The target is an integron protein from Alphaproteobacteria, perhaps a single domain of it. The binder is a nanobody of 118 residues. Structures and binding effects alike are computed here, not measured, and may be wrong. Residues are numbered sequentially along each chain.

Target sequence: MFALATLAVALAGPAAQAQQARPVQVGGDGTMDACSGIGQVTGLRPGGDGFLSVRAGPDASRAEVDRLGAGTQLHLCDADGAWLGVVYADDESADCGVTSPVPGRSAYAGPCRSGWVHSRFVNIVAG

Starting design: QVQLQESGGGLVQAGGSLRLSCAASGYTSGIQRTGWYRQAPGKEREFVAAIVRDGDTNYADSVKGRFTISRDNAKNTVYLQMNSLKPEDTAVYYCAALVYGDGLMVYWGQGTQVTVSS

In the starting model, CDR3 covers the target around Met32, Ser36, Leu76 and Asp78, while CDR2 lies near Ala82, His118 and Arg120. CDR1 reaches Ala79 and Ser119, and the framework residues Tyr37 and Phe47 meet Asn123 and Ile124. Each variant below changes one residue of the working design, the best found so far.

## Variant 1: L104N

Binder Leu104, in CDR3, lies against target Leu76 and Cys77, and its backbone hydrogen-bonds to Ser36. State how the L104N substitution alters the interaction between the binder and the target.

Prediction: The interaction is greatly diminished, and the working design stays as it is. The model settles on no reliable placement for Asn104, so its new contacts are unknown. A polar side chain probably suits the greasy surface of Leu76 less well than leucine does.

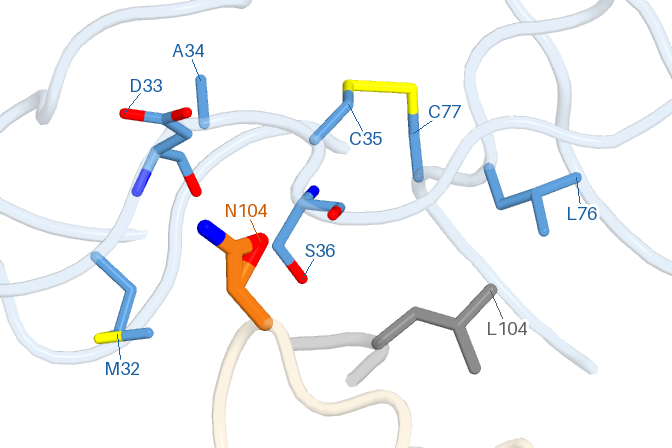
Close-up of L104N laid onto the earlier design's pose, with the old side chain gray, the new one orange, and target residues including Ser36, Leu76 and Cys77 blue. The close-ups each come from a single predicted structure, whose polar contacts are dashed; the text counts only contacts that most of the models share.

## Variant 2: G103M

Binder Gly103, in CDR3, has no side chain and only grazes target Gly27, Gly28 and Arg105. Would you expect G103M to destabilise the binder–target complex?

Prediction: No, the complex is likely stabilised, and G103M joins the working design. Met103 now rests on Gly27. Nearby, binder Tyr100 gains a hydrogen bond to Arg105, while Leu98 loses its contact with Leu76. The likely benefit is added nonpolar surface where glycine offered almost none.

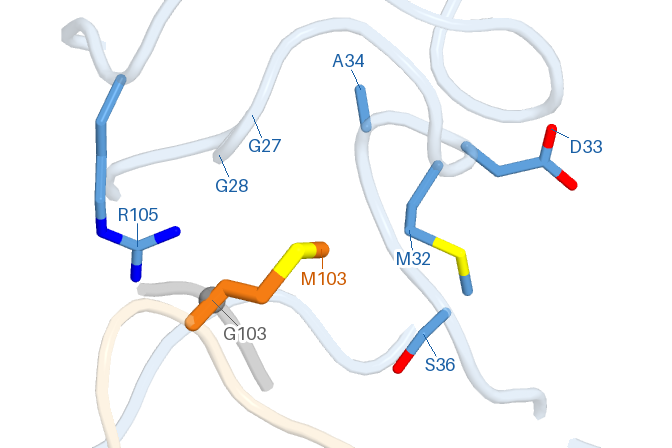
Close-up of G103M with target residues including Gly27, Gly28, Met32 and Arg105.

## Variant 3: Y100F

Binder Tyr100, in CDR3, hydrogen-bonds to target Asp78 and Arg105 and lies against both, as well as Ala79. In terms of binding, is the Y100F variant an improvement or a regression over the working design?

Prediction: Neither; it performs about on par, and Tyr100 is kept. Phe100 still touches Ala79 and Arg105, but without a hydroxyl it loses both hydrogen bonds. Met103 gains contact with Met32, and binder Arg45 loses a hydrogen bond to the backbone of Val125. The retained aromatic ring may make up for part of the loss.

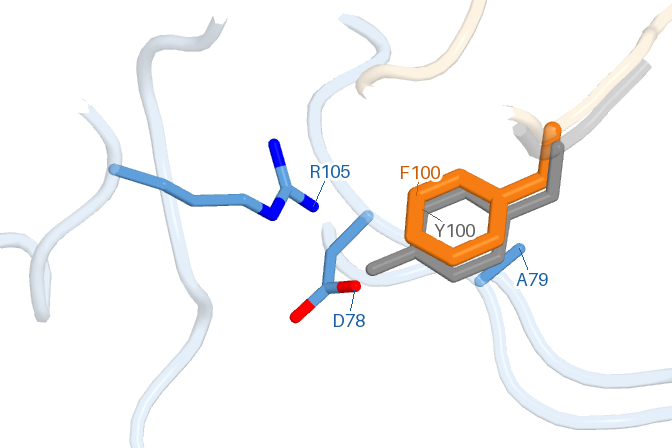
Close-up of Y100F with target residues Asp78, Ala79 and Arg105.

## Variant 4: D54L

Binder Asp54, in CDR2, touches target Ala82 and hydrogen-bonds to His118. Is it true that D54L would leave binding to the target unaffected?

Prediction: No, binding would drop sharply, so Asp54 remains. No dependable pose emerges for Leu54, and its contacts cannot be read. The side chain of leucine cannot hydrogen-bond to His118, which probably contributes to the loss.

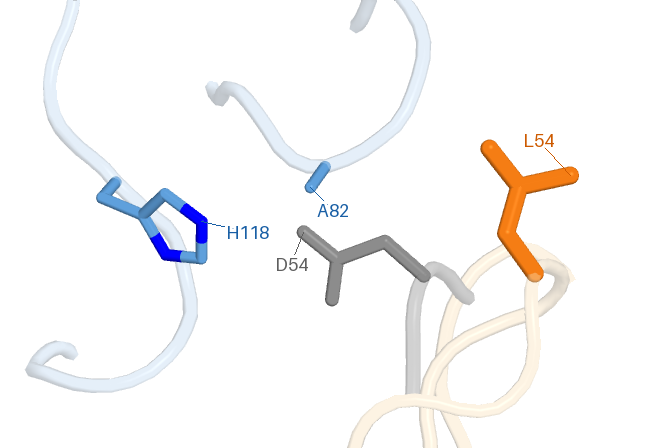
Close-up of D54L with target residues Ala82 and His118.

## Variant 5: D102E

Binder Asp102, in CDR3, sits at the edge of the interface, only just reaching target Arg105. State how the D102E substitution alters the interaction between the binder and the target.

Prediction: It leaves the interaction essentially unaltered, and Asp102 is retained. The backbone of Glu102 now hydrogen-bonds to Arg105, while binder Arg45 loses its hydrogen bond to the backbone of Val125. Both side chains are acidic, so the small change probably reflects how alike they are.

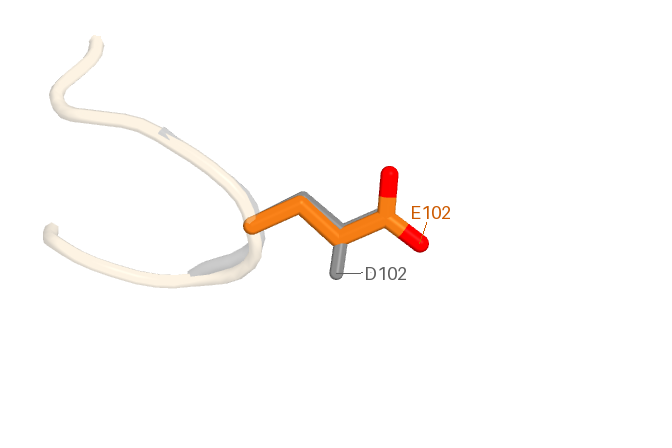
Close-up of D102E, where no target residue is close enough to be drawn.

## Variant 6: V106K

Binder Val106, in CDR3, rests against target Ile124 and Gly127. Would you expect V106K to destabilise the binder–target complex?

Prediction: Yes, the complex is likely destabilised, and by a wide margin; Val106 stays. The model offers no trustworthy position for Lys106. A long, charged side chain is probably a poor match for nonpolar Ile124.

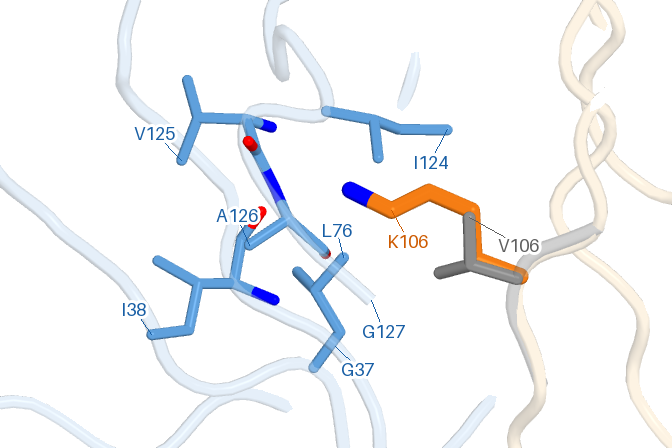
Close-up of V106K laid onto the earlier design's pose, with target residues including Leu76, Ile124 and Gly127.

## Variant 7: V52A

Binder Val52, in CDR2, touches target Ala82, His118 and Arg120. In terms of binding, is the V52A variant an improvement or a regression over the working design?

Prediction: An improvement, so Ala52 is carried forward. Ala52 itself keeps no lasting contact, but neighbouring Asp56 forms a salt bridge with Arg120. Against that, Asp54 loses its contacts with Ala82 and His118, and Arg33 its hydrogen bond to the backbone of Val122. The smaller side chain may leave room for the Asp56 pairing, though the contacts do not settle the matter.

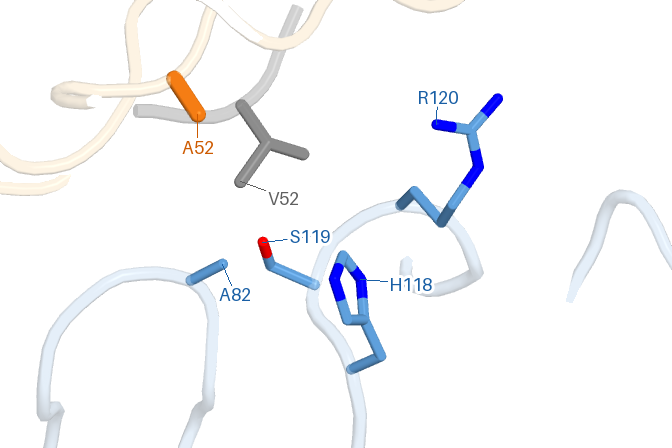
Close-up of V52A with target residues Ala82, His118, Ser119 and Arg120.

## Variant 8: Y100F

The same substitution now meets a changed working design. Tyr100 again hydrogen-bonds to target Asp78 and Arg105 and also touches Ala79. Is it true that Y100F would leave binding to the target unaffected?

Prediction: No, binding would drop, and Tyr100 stays. Phe100 keeps Ala79 and Arg105 but gives up both hydrogen bonds, the likely cost of losing the hydroxyl. Met103 again gains Met32. These contacts do not explain why the same change came out level earlier.

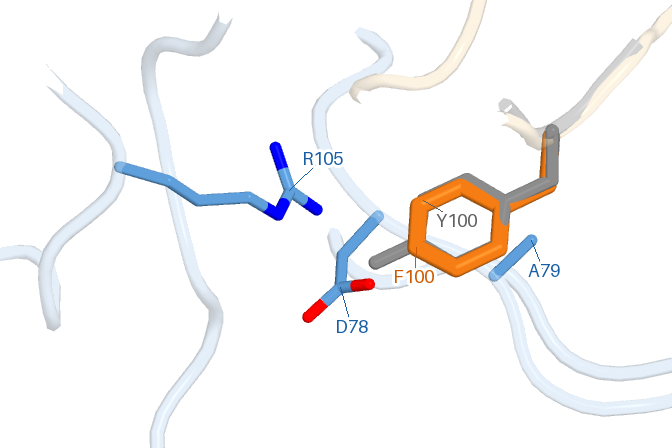
Close-up of Y100F in the later working design, with target residues Asp78, Ala79 and Arg105.

## Variant 9: M105G

Binder Met105, in CDR3, lies against target Met32 and Ser36. State how the M105G substitution alters the interaction between the binder and the target.

Prediction: The interaction is greatly diminished, and Met105 is kept. Gly105 merely brushes Ser36. Elsewhere, Asp56 loses its salt bridge with Arg120, and Tyr100 loses its contacts with Asp78. Removing the whole side chain probably costs nonpolar contact with Met32.

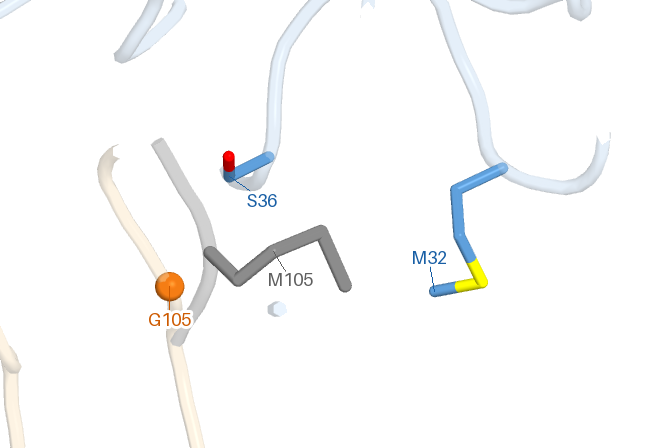
Close-up of M105G with target residues Met32 and Ser36.

## Variant 10: D56T

Binder Asp56, in CDR2, forms a salt bridge with target Arg120. Would you expect D56T to destabilise the binder–target complex?

Prediction: Yes, the complex is likely destabilised, so Asp56 remains. Thr56 still touches Arg120, but it is uncharged and cannot form the salt bridge, which probably accounts for some of the decline.

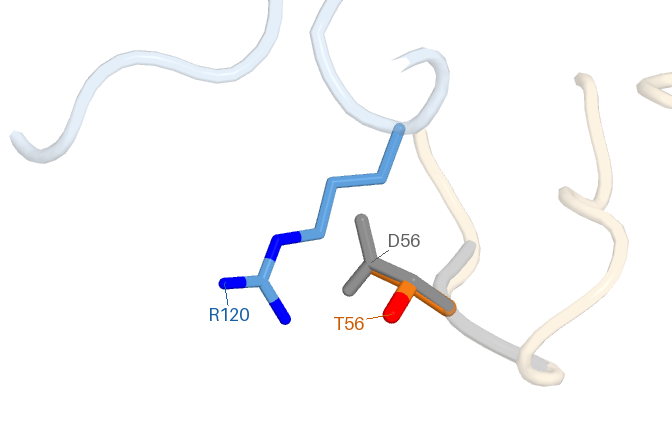
Close-up of D56T, the old binder laid onto the new pose, with target residue Arg120.

## Variant 11: V106L

Binder Val106 still rests against target Ile124 and Gly127. In terms of binding, is the V106L variant an improvement or a regression over the working design?

Prediction: A regression, and a large one; Val106 stays. Leu106 touches the same two residues, so the contacts do not explain the result. Leucine is as nonpolar as valine but bigger, and the extra bulk may fit poorly.

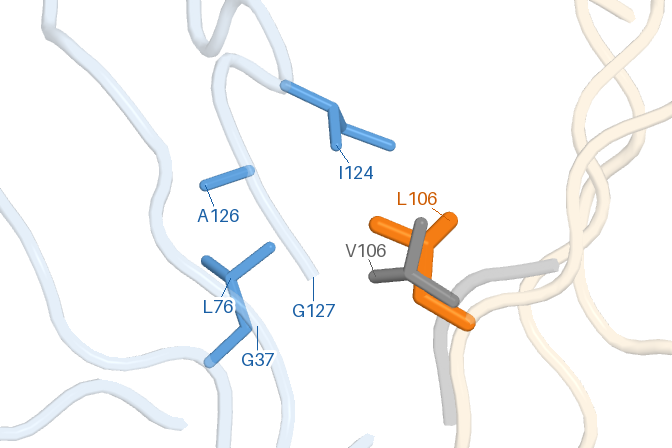
Close-up of V106L with target residues including Leu76, Ile124 and Gly127.

## Variant 12: L104H

Binder Leu104 touches target Leu76, Cys77 and Asp78, with its backbone hydrogen-bonded to Ser36. Is it true that L104H would leave binding to the target unaffected?

Prediction: No, binding would drop steeply, and Leu104 is retained. His104 has no reliable modelled placement. As with asparagine here, a more polar side chain probably suits Leu76 less well.

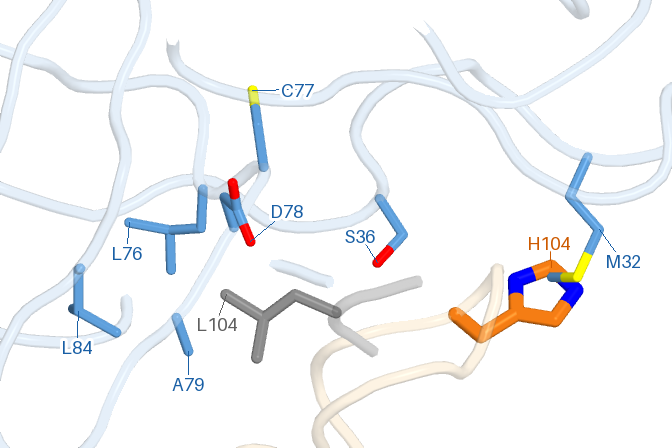
Close-up of L104H laid onto the earlier design's pose, with target residues including Ser36, Leu76, Cys77 and Asp78.

## Variant 13: N58Y

Binder Asn58, in CDR2, touches target Arg120 and hydrogen-bonds to its backbone. State how the N58Y substitution alters the interaction between the binder and the target.

Prediction: The interaction is diminished, and Asn58 stays. Tyr58 spreads over Ala82, His118 and Arg120, and Met103 gains Cys35, but the hydrogen bond from residue 58 and the Asp56 salt bridge with Arg120 both disappear. The added aromatic surface probably does not repay those polar losses.

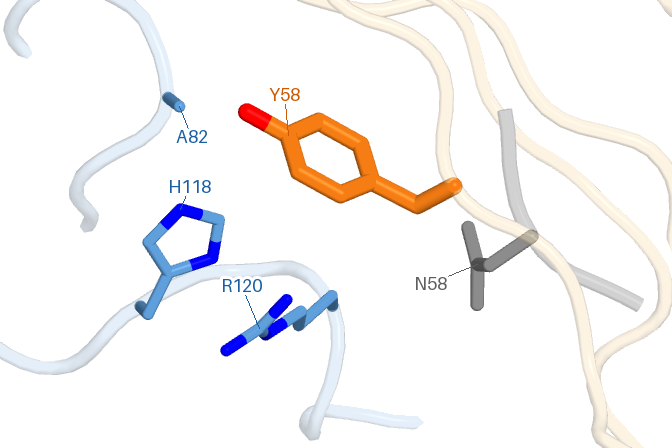
Close-up of N58Y with target residues Ala82, His118 and Arg120.

## Variant 14: R33L

Binder Arg33, in CDR1, touches target Ser119 and hydrogen-bonds to it. Would you expect R33L to destabilise the binder–target complex?

Prediction: No, the complex is likely stabilised, and strongly; Leu33 enters the working design. It keeps Ser119 and adds Ile124. Phe47 gains Thr42, and Arg53 gains Gly81 and Ala82, although the Asp56 salt bridge and a Tyr100 contact with Asp78 are lost. A nonpolar side chain probably suits Ile124 better than a charged one.

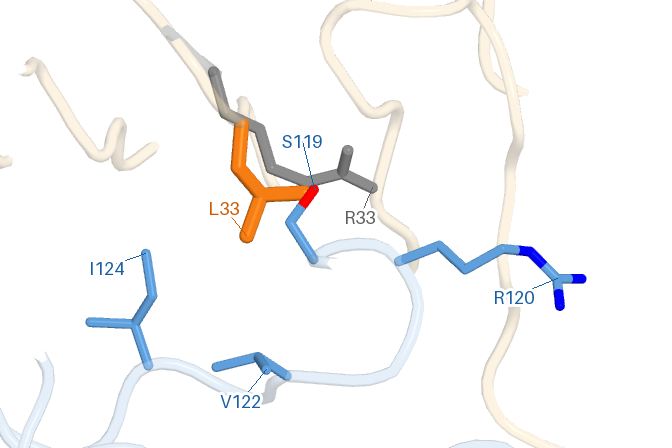
Close-up of R33L with target residues Ser119, Arg120, Val122 and Ile124.

## Variant 15: L33I

Binder Leu33 now lies against target Ser119 and Ile124. In terms of binding, is the L33I variant an improvement or a regression over the working design?

Prediction: A regression, again a large one, so Leu33 is kept. Ile33 touches Ser119 and Val122 but no longer Ile124, and the gains at Phe47 and Arg53 vanish. The two side chains are equally greasy, so their different shapes probably matter here.

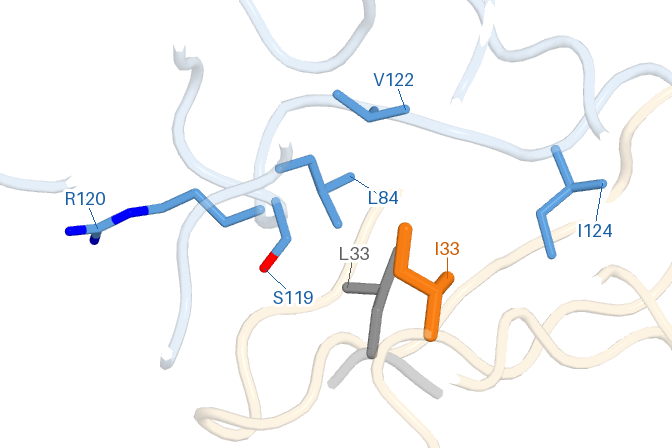
Close-up of L33I with target residues including Ser119, Val122 and Ile124.

## Variant 16: N58W

Binder Asn58 touches target Gly43 and Arg120 and hydrogen-bonds to the backbone of Arg120. Is it true that N58W would leave binding to the target unaffected?

Prediction: No, binding would drop, and Asn58 remains. Trp58 reaches Ser119 and Arg120 but loses the hydrogen bond. Gln32 and Leu104 gain contacts, while Leu33, Phe47 and Arg53 each lose one. As with tyrosine, aromatic bulk probably fails to replace the small polar side chain.

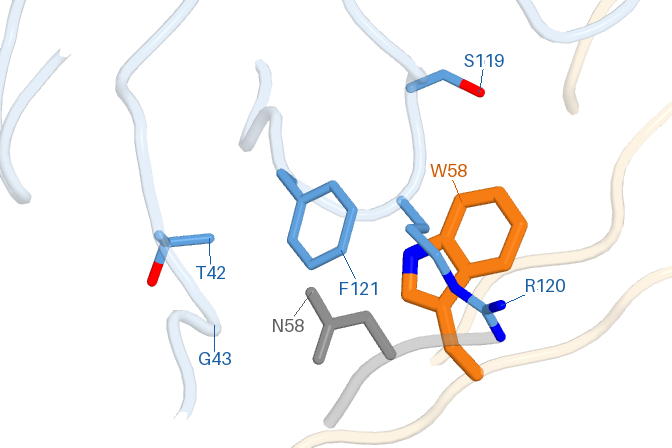
Close-up of N58W with target residues including Gly43, Ser119 and Arg120.

## Variant 17: L104P

Binder Leu104 touches target Leu76 and Cys77, and its backbone hydrogen-bonds to Ser36. State how the L104P substitution alters the interaction between the binder and the target.

Prediction: The interaction is greatly diminished, and Leu104 stays. Pro104 keeps all these contacts and adds Asp78 and Leu84, so its own contacts do not explain the fall. Gln32, Leu33 and Phe47 do lose contacts elsewhere; proline's rigidity may disturb the loop.

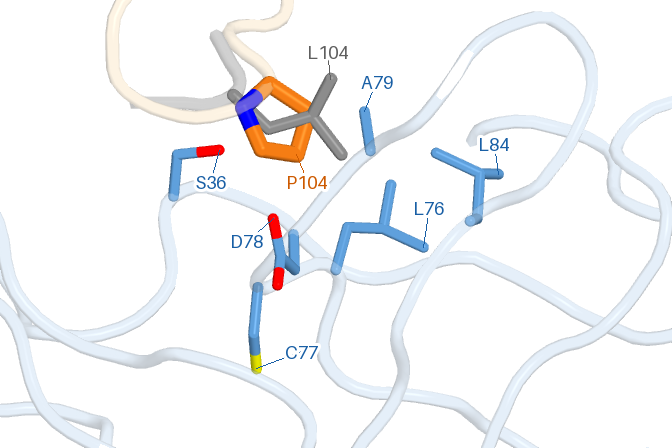
Close-up of L104P with target residues including Ser36, Leu76, Cys77 and Leu84.

## Variant 18: Y59M

Binder Tyr59, in CDR2, comes only marginally close to target Gly43. Would you expect Y59M to destabilise the binder–target complex?

Prediction: No, complex stability likely stays about the same, and Tyr59 is kept. Met59 makes no lasting contact, and Met103 loses Met32. A residue this peripheral probably has little to lose.

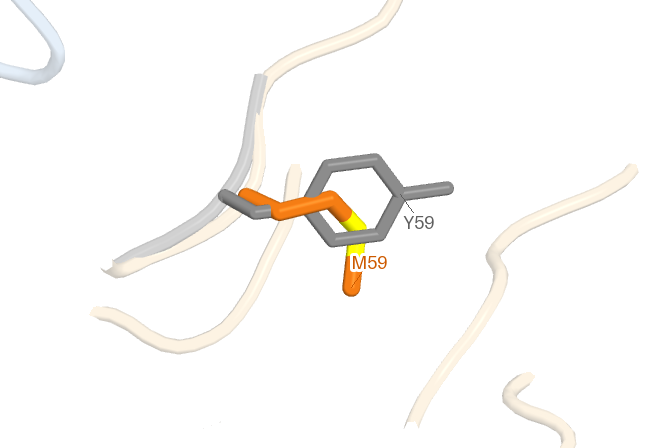
Close-up of Y59M, where no target residue is close enough to be drawn.

## The final design and its lessons

The best design carries G103M, V52A and R33L, and is predicted to bind far better than the start.

Final design: QVQLQESGGGLVQAGGSLRLSCAASGYTSGIQLTGWYRQAPGKEREFVAAIARDGDTNYADSVKGRFTISRDNAKNTVYLQMNSLKPEDTAVYYCAALVYGDMLMVYWGQGTQVTVSS

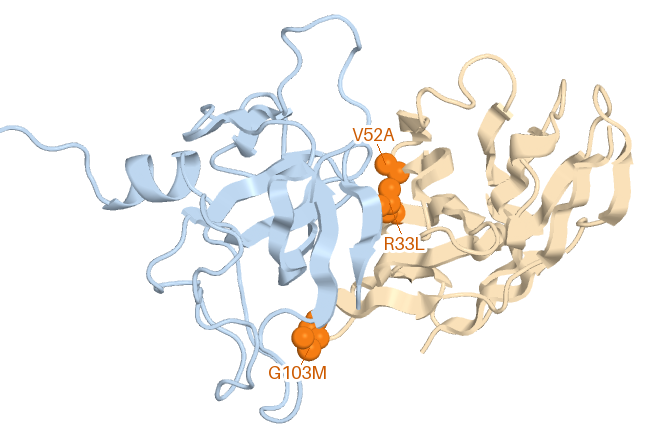
The whole final complex, target pale blue and binder pale orange, with the side chains that differ from the start as orange spheres.

The predictions favor a binder that sets well-shaped nonpolar side chains against the target's greasy surface and places polar ones around it. Leucine is favored at binder position 104, beside Leu76 and Cys77, over asparagine, histidine and proline. Valine is favored at 106, beside Ile124 and Gly127, over lysine and even leucine. At 33, leucine outdoes both arginine and isoleucine, so greasiness alone is not enough. Methionine beats glycine at both 103 and 105.

Around His118 and Arg120, the predictions favor Asp54, Asp56 and Asn58. The salt bridge from Asp56 to Arg120 is no firm requirement, since it is absent from the final model. Alanine is preferred to valine at 52, for reasons less clear. Tyr100, which hydrogen-bonds to Asp78 and Arg105, is the safer choice, though phenylalanine matched it once. Positions 59 and 102 tolerated the single change tried at each.

What to avoid, on these predictions, is polar or charged groups facing Leu76 or Ile124, bulky aromatics at 58, and the assumption that keeping the same contacts keeps the binding.